The target was the bacterial circadian clock protein KaiB3.

Target sequence: MDMNRIVLRLYITGNSVRSQQAIANIYRICQEDLGDQYNVEIIDVLEQPQRAEEEKIMVTPTLIKQLPPPLQRIIGDMSNTEKVLLGLDIVPEGLQVRLPED

Starting minibinder: SLDNLGEYDDVDTSAIIVTEEVYDIVAPKYIEYLKRNGLDASPSEVEKIYIMVYYMVMDELEQ

Predicted structure:
């Protein structure tokens, strides 16, 4: 089993243009920067409101990285690839950058 | 205050990185601000509201 798999959940609201953009952006980032070791689940808060409430989703789109720990949360349409990767603490191939906390 | 939303016109909302500790503080304040203005706010205004609340929380944490 793939114990190094990156597990992502993207919360959206309905099938709006903004939702479609976020979905497309996340799949692009995963395919281009995460290799073959990822799972992405798309969750529509209108269809699964209890899941959204359990993860404290108050604005969409919201991307949650469940694995690897720690849990990370990114809000927006995910159109800035570099910022999304930094927020997920994922180093793209050819670039080894860590966000300093201090 | 929400009357100062124009001050955040230049902020990039494409990806906002929020730790869980900060989110637990920001989220309820964001909901209160949305209730005041968010039902009639445009999508860009809704996003600016949470950025404003985020920075207000970060300023409070520095105290």
């Amino acid at each position: 089993m793939d114990m190094n798999r990156i597990v992502l959940r993207l919360y959206i609201t309905g099938n709006s243009v903004r939702s479609q953009q976020a979905i497309a952006n996340i799949y692009r980032i995963c395919q281009e920067d995460l290799g073959d070791q990822y799972n992405v689940e798309i969750i529509d808060v209108l269809e699964q409101p209890q899941r959204a409430e359990e993860e404290k989703i108050m604005v969409t789109p919201t991307l949650i990285k469940q694995l690897p720990p720690p849990l990370q949360r990114i809000i927006g349409d995910m159109s800035n690839t570099e910022k999304v990767l930094l927020g997920l603490d994922i180093v793209p191939e050819g670039l080894q950058v860590r966000l300093p906390e201090d | 205050s929400l009357d100062n939303l124009g001050e955040y016109d230049d902020v990039d909302t494409s990806a906002i990185i929020v730790t869980e500790e900060v989110y637990d503080i920001v989220a309820p304040k964001y909901i209160e601000y949305l209730k005041r203005n968010g039902l009639d706010a445009s999508p860009s205004e809704v996003e600016k509201i949470y950025i404003m609340v985020y920075y207000m929380v970060m300023d409070e944490l520095e105290q």

All structures and binding effects described here were predicted by computation, and none was measured at the bench.

The first candidate had alanine in place of Ile16, a binder strand residue whose backbone hydrogen-bonded with that of the target's Ile75. It ranked lower than the starting design, which remained the current lead. No reliable binding arrangement emerged. Alanine can make the same backbone bonds, but it favors a strand less than branched isoleucine does, which may have loosened the pairing.

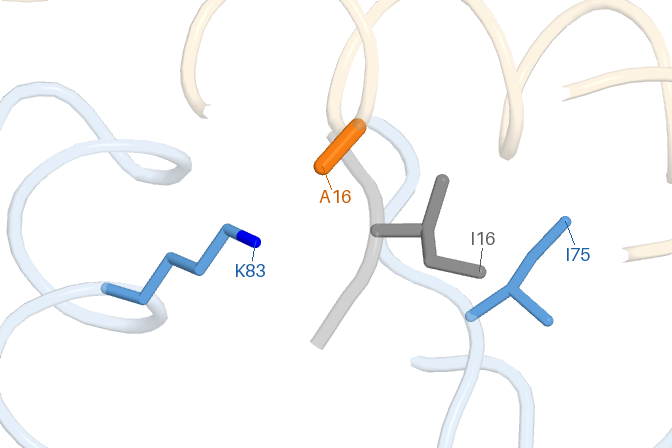
Alanine in place of Ile16, overlaid on the starting pose near target Ile75 and Lys83, with the old side chain gray, the new one orange and target residues blue. Throughout, dashed lines are the polar contacts of just the one model drawn; only those that persist from model to model count as bonds in the text.

The next candidate combined leucine in place of Ala15, which lay against the target's Lys83, with leucine in place of Tyr30, which touched the target's Met58 from the first helix. The pair came out behind in the prediction. The binder's position became uncertain. Crowding at position 15 or loss of the aromatic ring beside methionine could have been responsible.

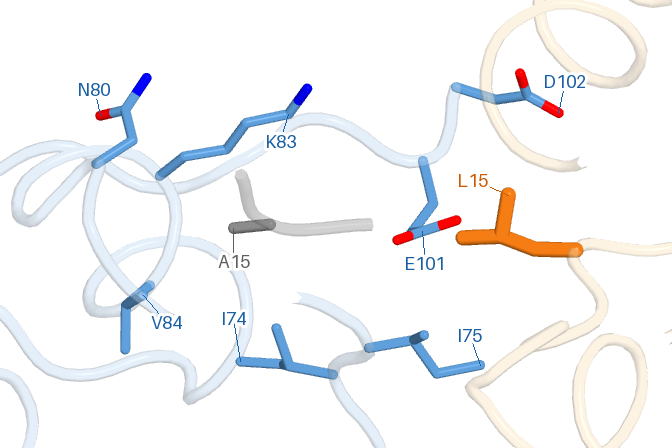
Leucine in place of Ala15, overlaid on the starting pose near target Ile74, Asn80, Lys83 and Val84.

Methionine in place of Ser14 was tried with tryptophan in place of Tyr50. The loop serine had paired its backbone with the target's Asp77 and Met78 and touched Ser79 and Asn80, while the tyrosine, on the second helix, rested on the target's Val59 and Ile75. Together the changes were computed to be unfavorable. No dependable complex was obtained, and either larger side chain might have been hard to accommodate.

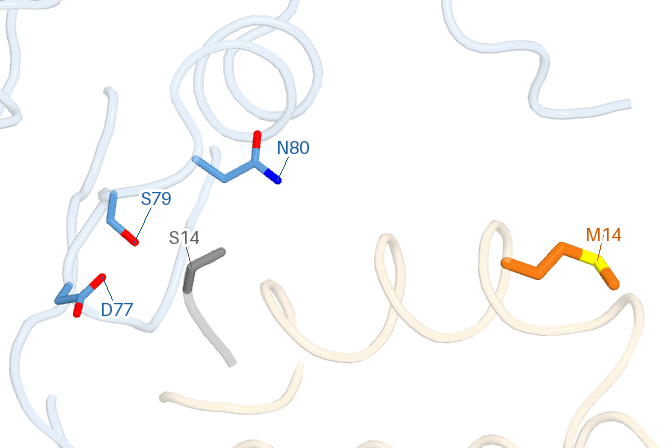
Methionine in place of Ser14, overlaid on the starting pose beside target Asp77, Ser79 and Asn80.

On the first helix, isoleucine in place of Glu20 accompanied asparagine in place of Tyr23. The glutamate had formed a salt bridge with the target's Arg73 and touched Leu71. The tyrosine had lain against the target's Lys56 and Arg73 and hydrogen-bonded to the backbone of Lys56 and Met58. This candidate ranked lower. It could not be placed with confidence, plausibly because it gave up both a complementary charge and a ring with a long polar reach.

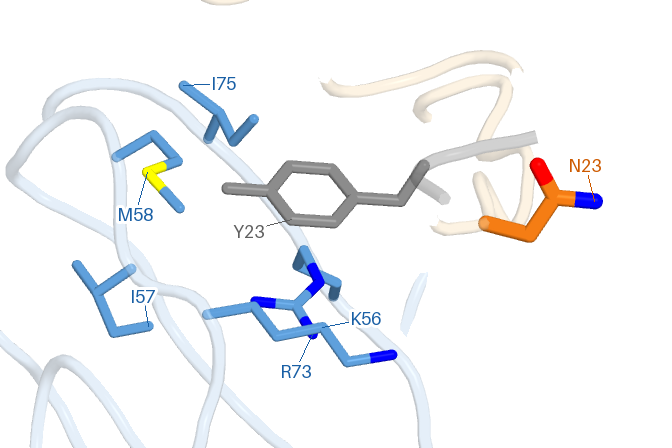
Asparagine in place of Tyr23, overlaid on the starting pose near target Lys56, Met58 and Arg73.

Threonine in place of Ser14 added a methyl group to the loop residue that paired with the target's Asp77 and Met78. The change was expected to hurt. Its contacts could not be established, but branching so near the main chain may have disturbed the loop shape needed for pairing.

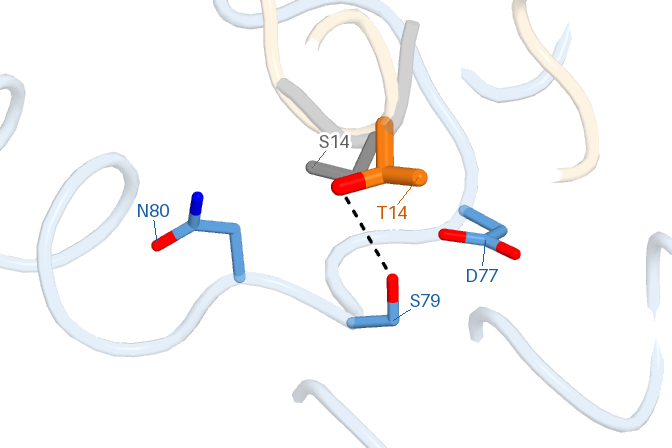
Threonine in place of Ser14, with target Asp77, Ser79 and Asn80.

Another candidate carried lysine in place of Tyr50, whose ring had covered the target's Val59 and Ile75. In the prediction it came out behind. The complex was poorly defined, and a flexible, charged side chain was probably a poor partner for this nonpolar patch.

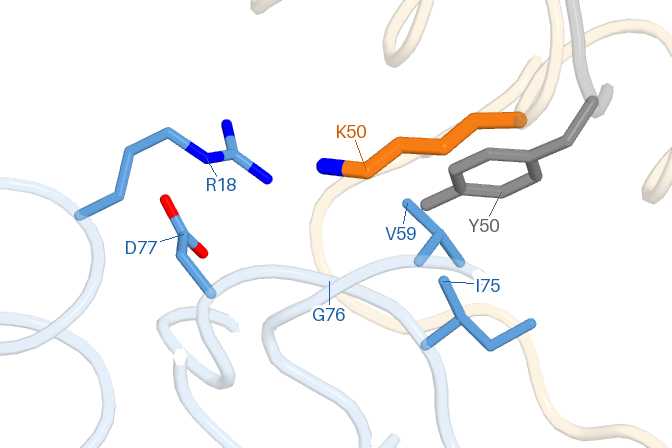
Lysine in place of Tyr50, with target Arg18, Val59, Ile75 and Asp77.

Aspartate in place of Glu20 and alanine in place of Tyr50 shortened two side chains, the first of which had met the target's Leu71 and Arg73, and the second its Val59 and Ile75. The combination was computed to be unfavorable. It yielded no trustworthy placement. Aspartate kept the charge with less reach, and alanine offered little nonpolar surface, so either could have contributed.

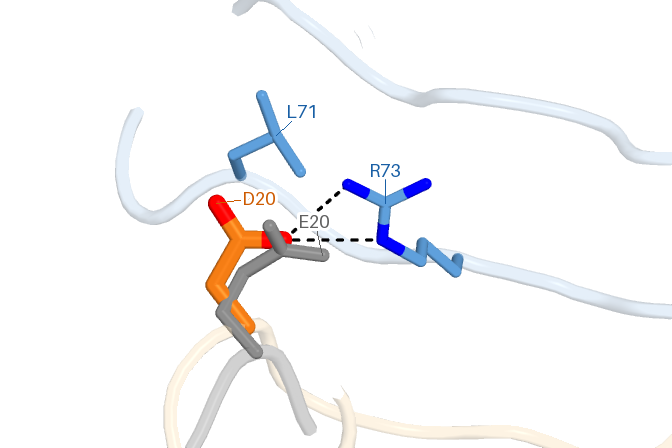
Aspartate in place of Glu20, with target Leu71 and Arg73.

Tyrosine in place of Ala15 put a ring on the strand where a methyl group had touched the target's Lys83. The candidate ranked lower, leaving the starting design as the current lead. How it would sit on the target was unclear, though the position may simply have lacked room for a ring.

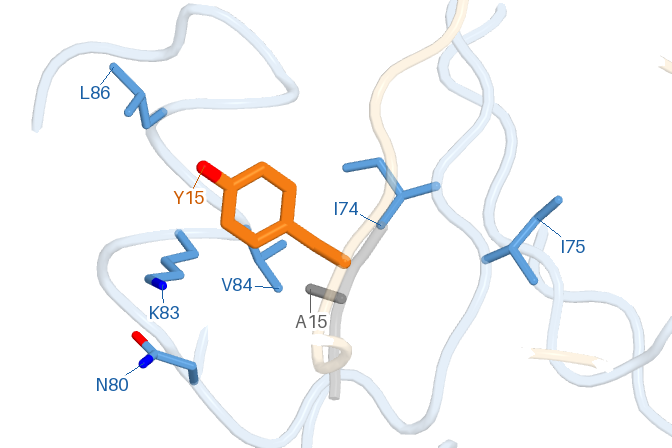
Tyrosine in place of Ala15, with target Ile74, Asn80, Lys83, Val84 and Leu86.

Next came aspartate in place of Ser44, a residue of the second helix with no lasting contact to the target. This candidate came out far ahead in the prediction and became the current lead. Asp44 lay against the target's Arg18, which also gained a hydrogen bond with the backbone of the binder's Thr13. The binder's Ile16 and Tyr23 now packed against the target's Ile75 and Met58, respectively, while its Ile31 lost touch with Met58. A second negative charge near Arg18, already the partner of the binder's Glu47, probably helped settle the interface.

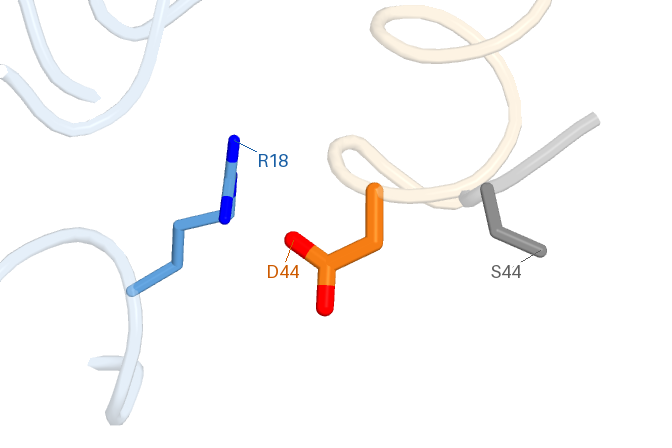
Aspartate in place of Ser44 beside target Arg18, with the earlier binder overlaid on the new pose.

With Asp44 retained, alanine in place of Ile51 trimmed a side chain of the second helix that touched the target's Ile75. The ranking was essentially unchanged, and the change was not kept. That contact disappeared, as did the packing of binder Ile16 against Ile75 and the contacts of binder Thr13 and Asp44 with target Arg18. The contacts did not explain why these losses cost so little.

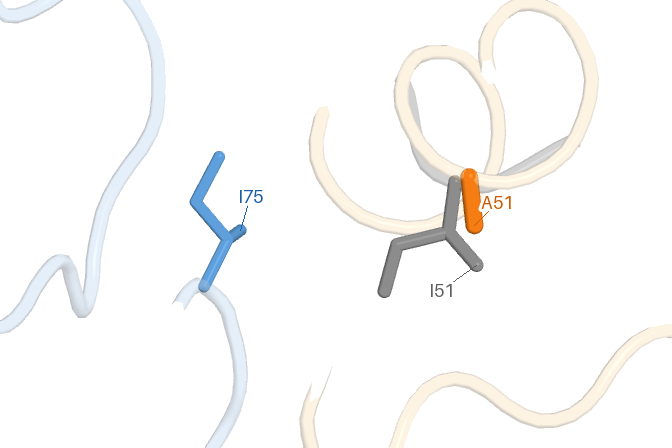
Alanine in place of Ile51, with target Ile75.

Leucine in place of Ser14 was paired with arginine in place of Ile16. The serine had made backbone bonds with the target's Asp77 and Met78, and the isoleucine had both paired with and leaned on its Ile75. The changes were expected to hurt greatly. No credible binding geometry remained. Bulk in the loop or charge beside a nonpolar residue might have disrupted the backbone pairing, but the two effects were not separated.

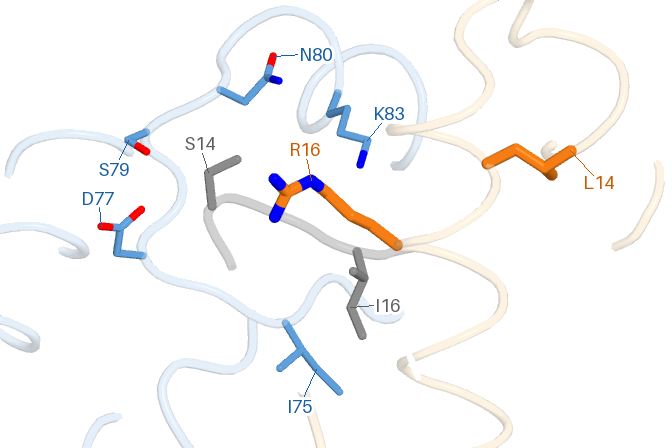
Leucine in place of Ser14 and arginine in place of Ile16, overlaid on the earlier pose near target Ile75, Asp77, Asn80 and Lys83.

The following candidate had glutamate in place of Val18, a strand residue bonded backbone to backbone with the target's Arg73. It ranked far lower than the current lead. The binder had no well-defined position, despite the prospect of pairing opposite charges. Valine's strand preference and nonpolar character probably mattered more than any attraction to the arginine.

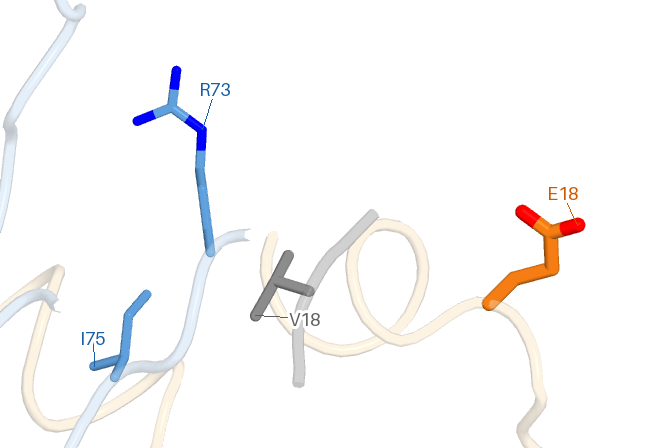
Glutamate in place of Val18, overlaid on the earlier pose near target Arg73 and Ile75.

Valine in place of Ala15 altered a residue whose backbone, in the current lead, hydrogen-bonded to the target's Lys83. This was computed to be strongly unfavorable. The valine touched the target's Met78, Asn80, Lys83 and Val84, and binder Asp44 gained a salt bridge with target Arg18. However, the bond to Lys83 was lost, along with the links from binder Thr13 to Arg18 and from binder Ile51 to target Ile75. The extra bulk may have nudged the binder out of place, consistent with the leucine and tyrosine candidates at this position.

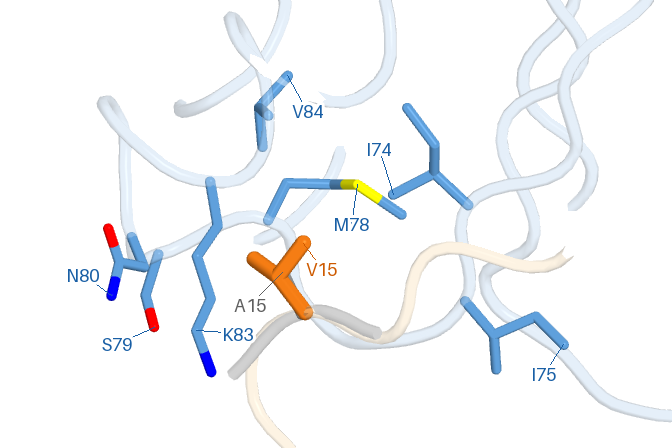
Valine in place of Ala15, with target Met78, Asn80, Lys83 and Val84.

In the second helix, aspartate in place of Pro43 replaced a ring that touched the target's Thr13. The candidate came out about level in the prediction, and the current lead stood. The aspartate found no regular partner, and binder Ile51 parted from target Ile75. The proline contact seemed dispensable, and added negative charge without a partner brought no evident benefit.

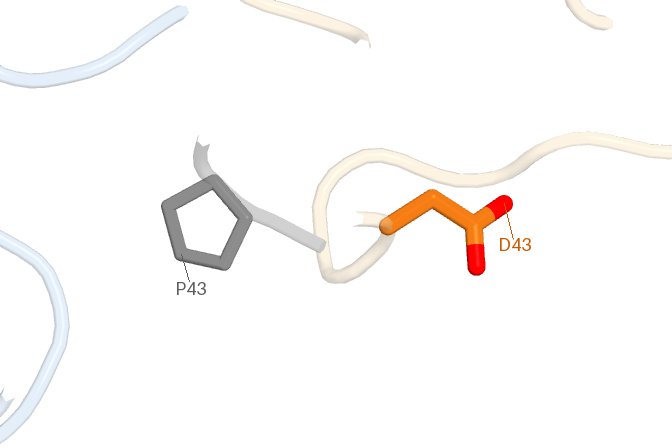
Aspartate in place of Pro43, with the earlier binder overlaid on the new pose and no target residue near enough to draw.

Proline in place of Ser14 was then combined with aspartate in place of Glu47. The serine had paired with the target's Asp77 and Met78. The glutamate, on the second helix, had formed a salt bridge with the target's Arg18, lain against Arg18 and Val59, and hydrogen-bonded to the backbone of Gly76. This candidate came out far behind in the prediction. Its placement was unresolved. Proline lacks the amide hydrogen used in backbone pairing, and aspartate might have fallen short of glutamate's partners, so both were plausible causes.

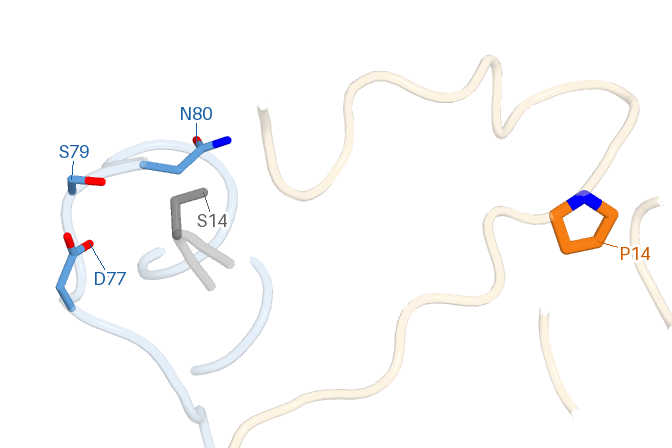
Proline in place of Ser14, overlaid on the earlier pose beside target Asp77, Ser79 and Asn80.

Lysine in place of Glu47 reversed the charge of the residue that met the target's Arg18, Val59 and Gly76. The candidate ranked far lower. Lysine made no persistent contact, and the binder's Thr13, Ala15 and Ile51 lost their respective links to the target's Arg18, Lys83 and Ile75. Exchanging a salt bridge for likely repulsion from Arg18 offered the simplest explanation.

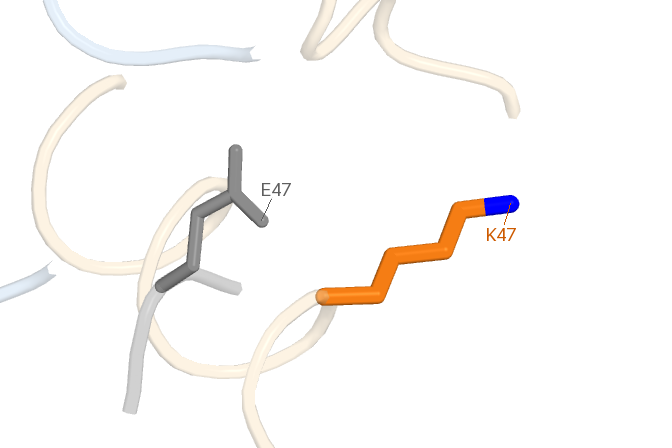
Lysine in place of Glu47, with the earlier binder overlaid on the new pose and no target residue within drawing range.

Phenylalanine in place of Tyr50 removed the hydroxyl from the ring resting on the target's Val59 and Ile75. The change was expected to help, and it joined Asp44 in the current lead. The ring kept both contacts, and binder Ile31 again touched target Met58. The nonpolar patch probably suited a ring with no polar group to strip of water, a reading that also fitted the results with lysine, alanine and the larger tryptophan.

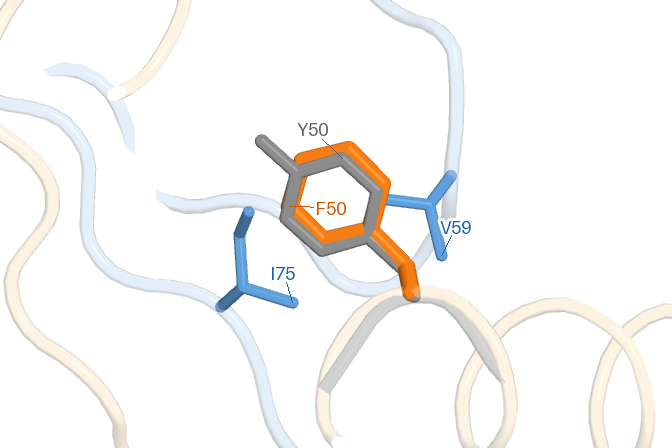
Phenylalanine in place of Tyr50, with target Val59 and Ile75.

Asparagine in place of Glu62 removed a charge near the end of the second helix, where the binder had no consistent contact with the target. It was computed to be roughly neutral, so the current lead stayed as it was. Asparagine likewise found no partner, suggesting that this position had little part in recognition.

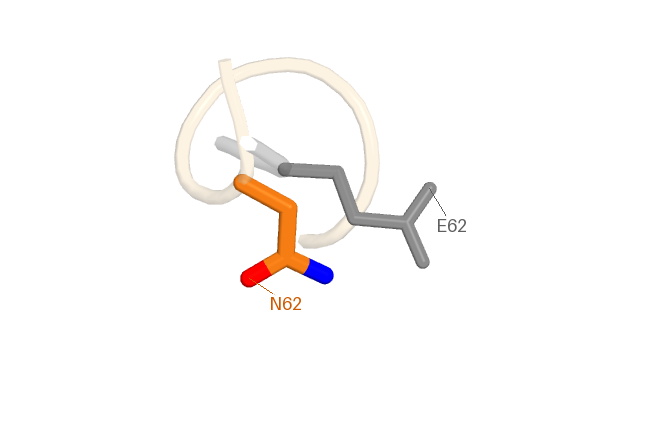
Asparagine in place of Glu62, with no target residue close enough to show.

A further candidate joined valine in place of Ile16 to asparagine in place of Glu62. The isoleucine had paired with the backbone of the target's Ile75 and packed against that residue, whereas the glutamate had no regular partner. The candidate ranked higher, and both changes were kept. Val16 preserved the backbone pairing without the packing, and binder Glu47 gained a contact with target Thr60. Since asparagine alone had made little difference, valine was the likelier cause. Unlike alanine or arginine, it retained the branching that favors a strand, and its smaller size may have eased the fit.

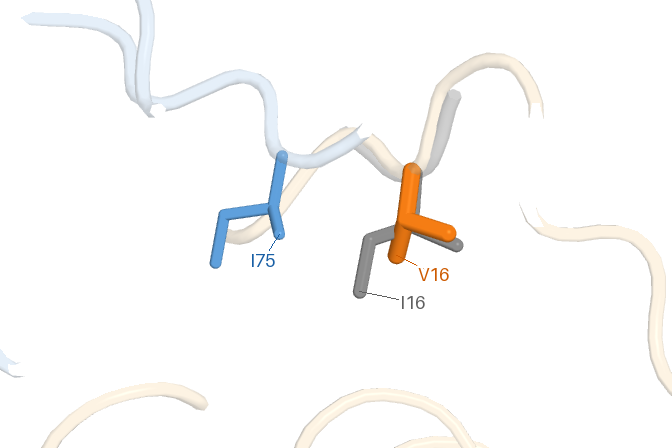
Valine in place of Ile16, with target Ile75.

That candidate was the best overall and ranked far higher than the starting design. It carried valine in place of Ile16, aspartate in place of Ser44, phenylalanine in place of Tyr50 and asparagine in place of Glu62.

Its sequence: SLDNLGEYDDVDTSAVIVTEEVYDIVAPKYIEYLKRNGLDASPDEVEKIFIMVYYMVMDELNQ

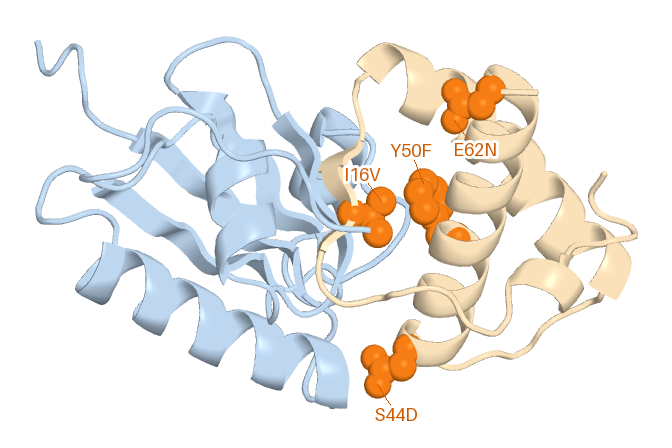
The whole final complex, with the target pale blue, the binder pale orange and the side chains that differ from the start as orange spheres.

Against KaiB3, the predictions favored a binder whose loop and strand paired with the target's backbone: Ser14 with target Asp77 and Met78, Val16 with target Ile75, and Val18 with target Arg73. Small residues did best at positions 14 and 15, serine and alanine respectively, and compact, branched, nonpolar ones at 16 and 18. On the second helix, they favored Asp44 and Glu47 as acidic partners for the target's Arg18, and phenylalanine at 50 over the target's Val59 and Ile75. On the first helix, Glu20, Tyr23 and Tyr30 supplied charge and aromatic surface around the target's Lys56, Met58 and Arg73, although these binder residues were changed only in combinations, leaving their individual weight uncertain.

The predictions argued against added bulk at binder positions 14 and 15, alanine at 16, charged side chains at 16, 18 or 50, and a positive charge at 47. Positions 43, 51 and 62 each tolerated the one replacement tried. Extra contacts alone did not earn a higher rank, and the favored side chains were those that matched the local charge and polarity of the target while leaving the backbone pairing intact.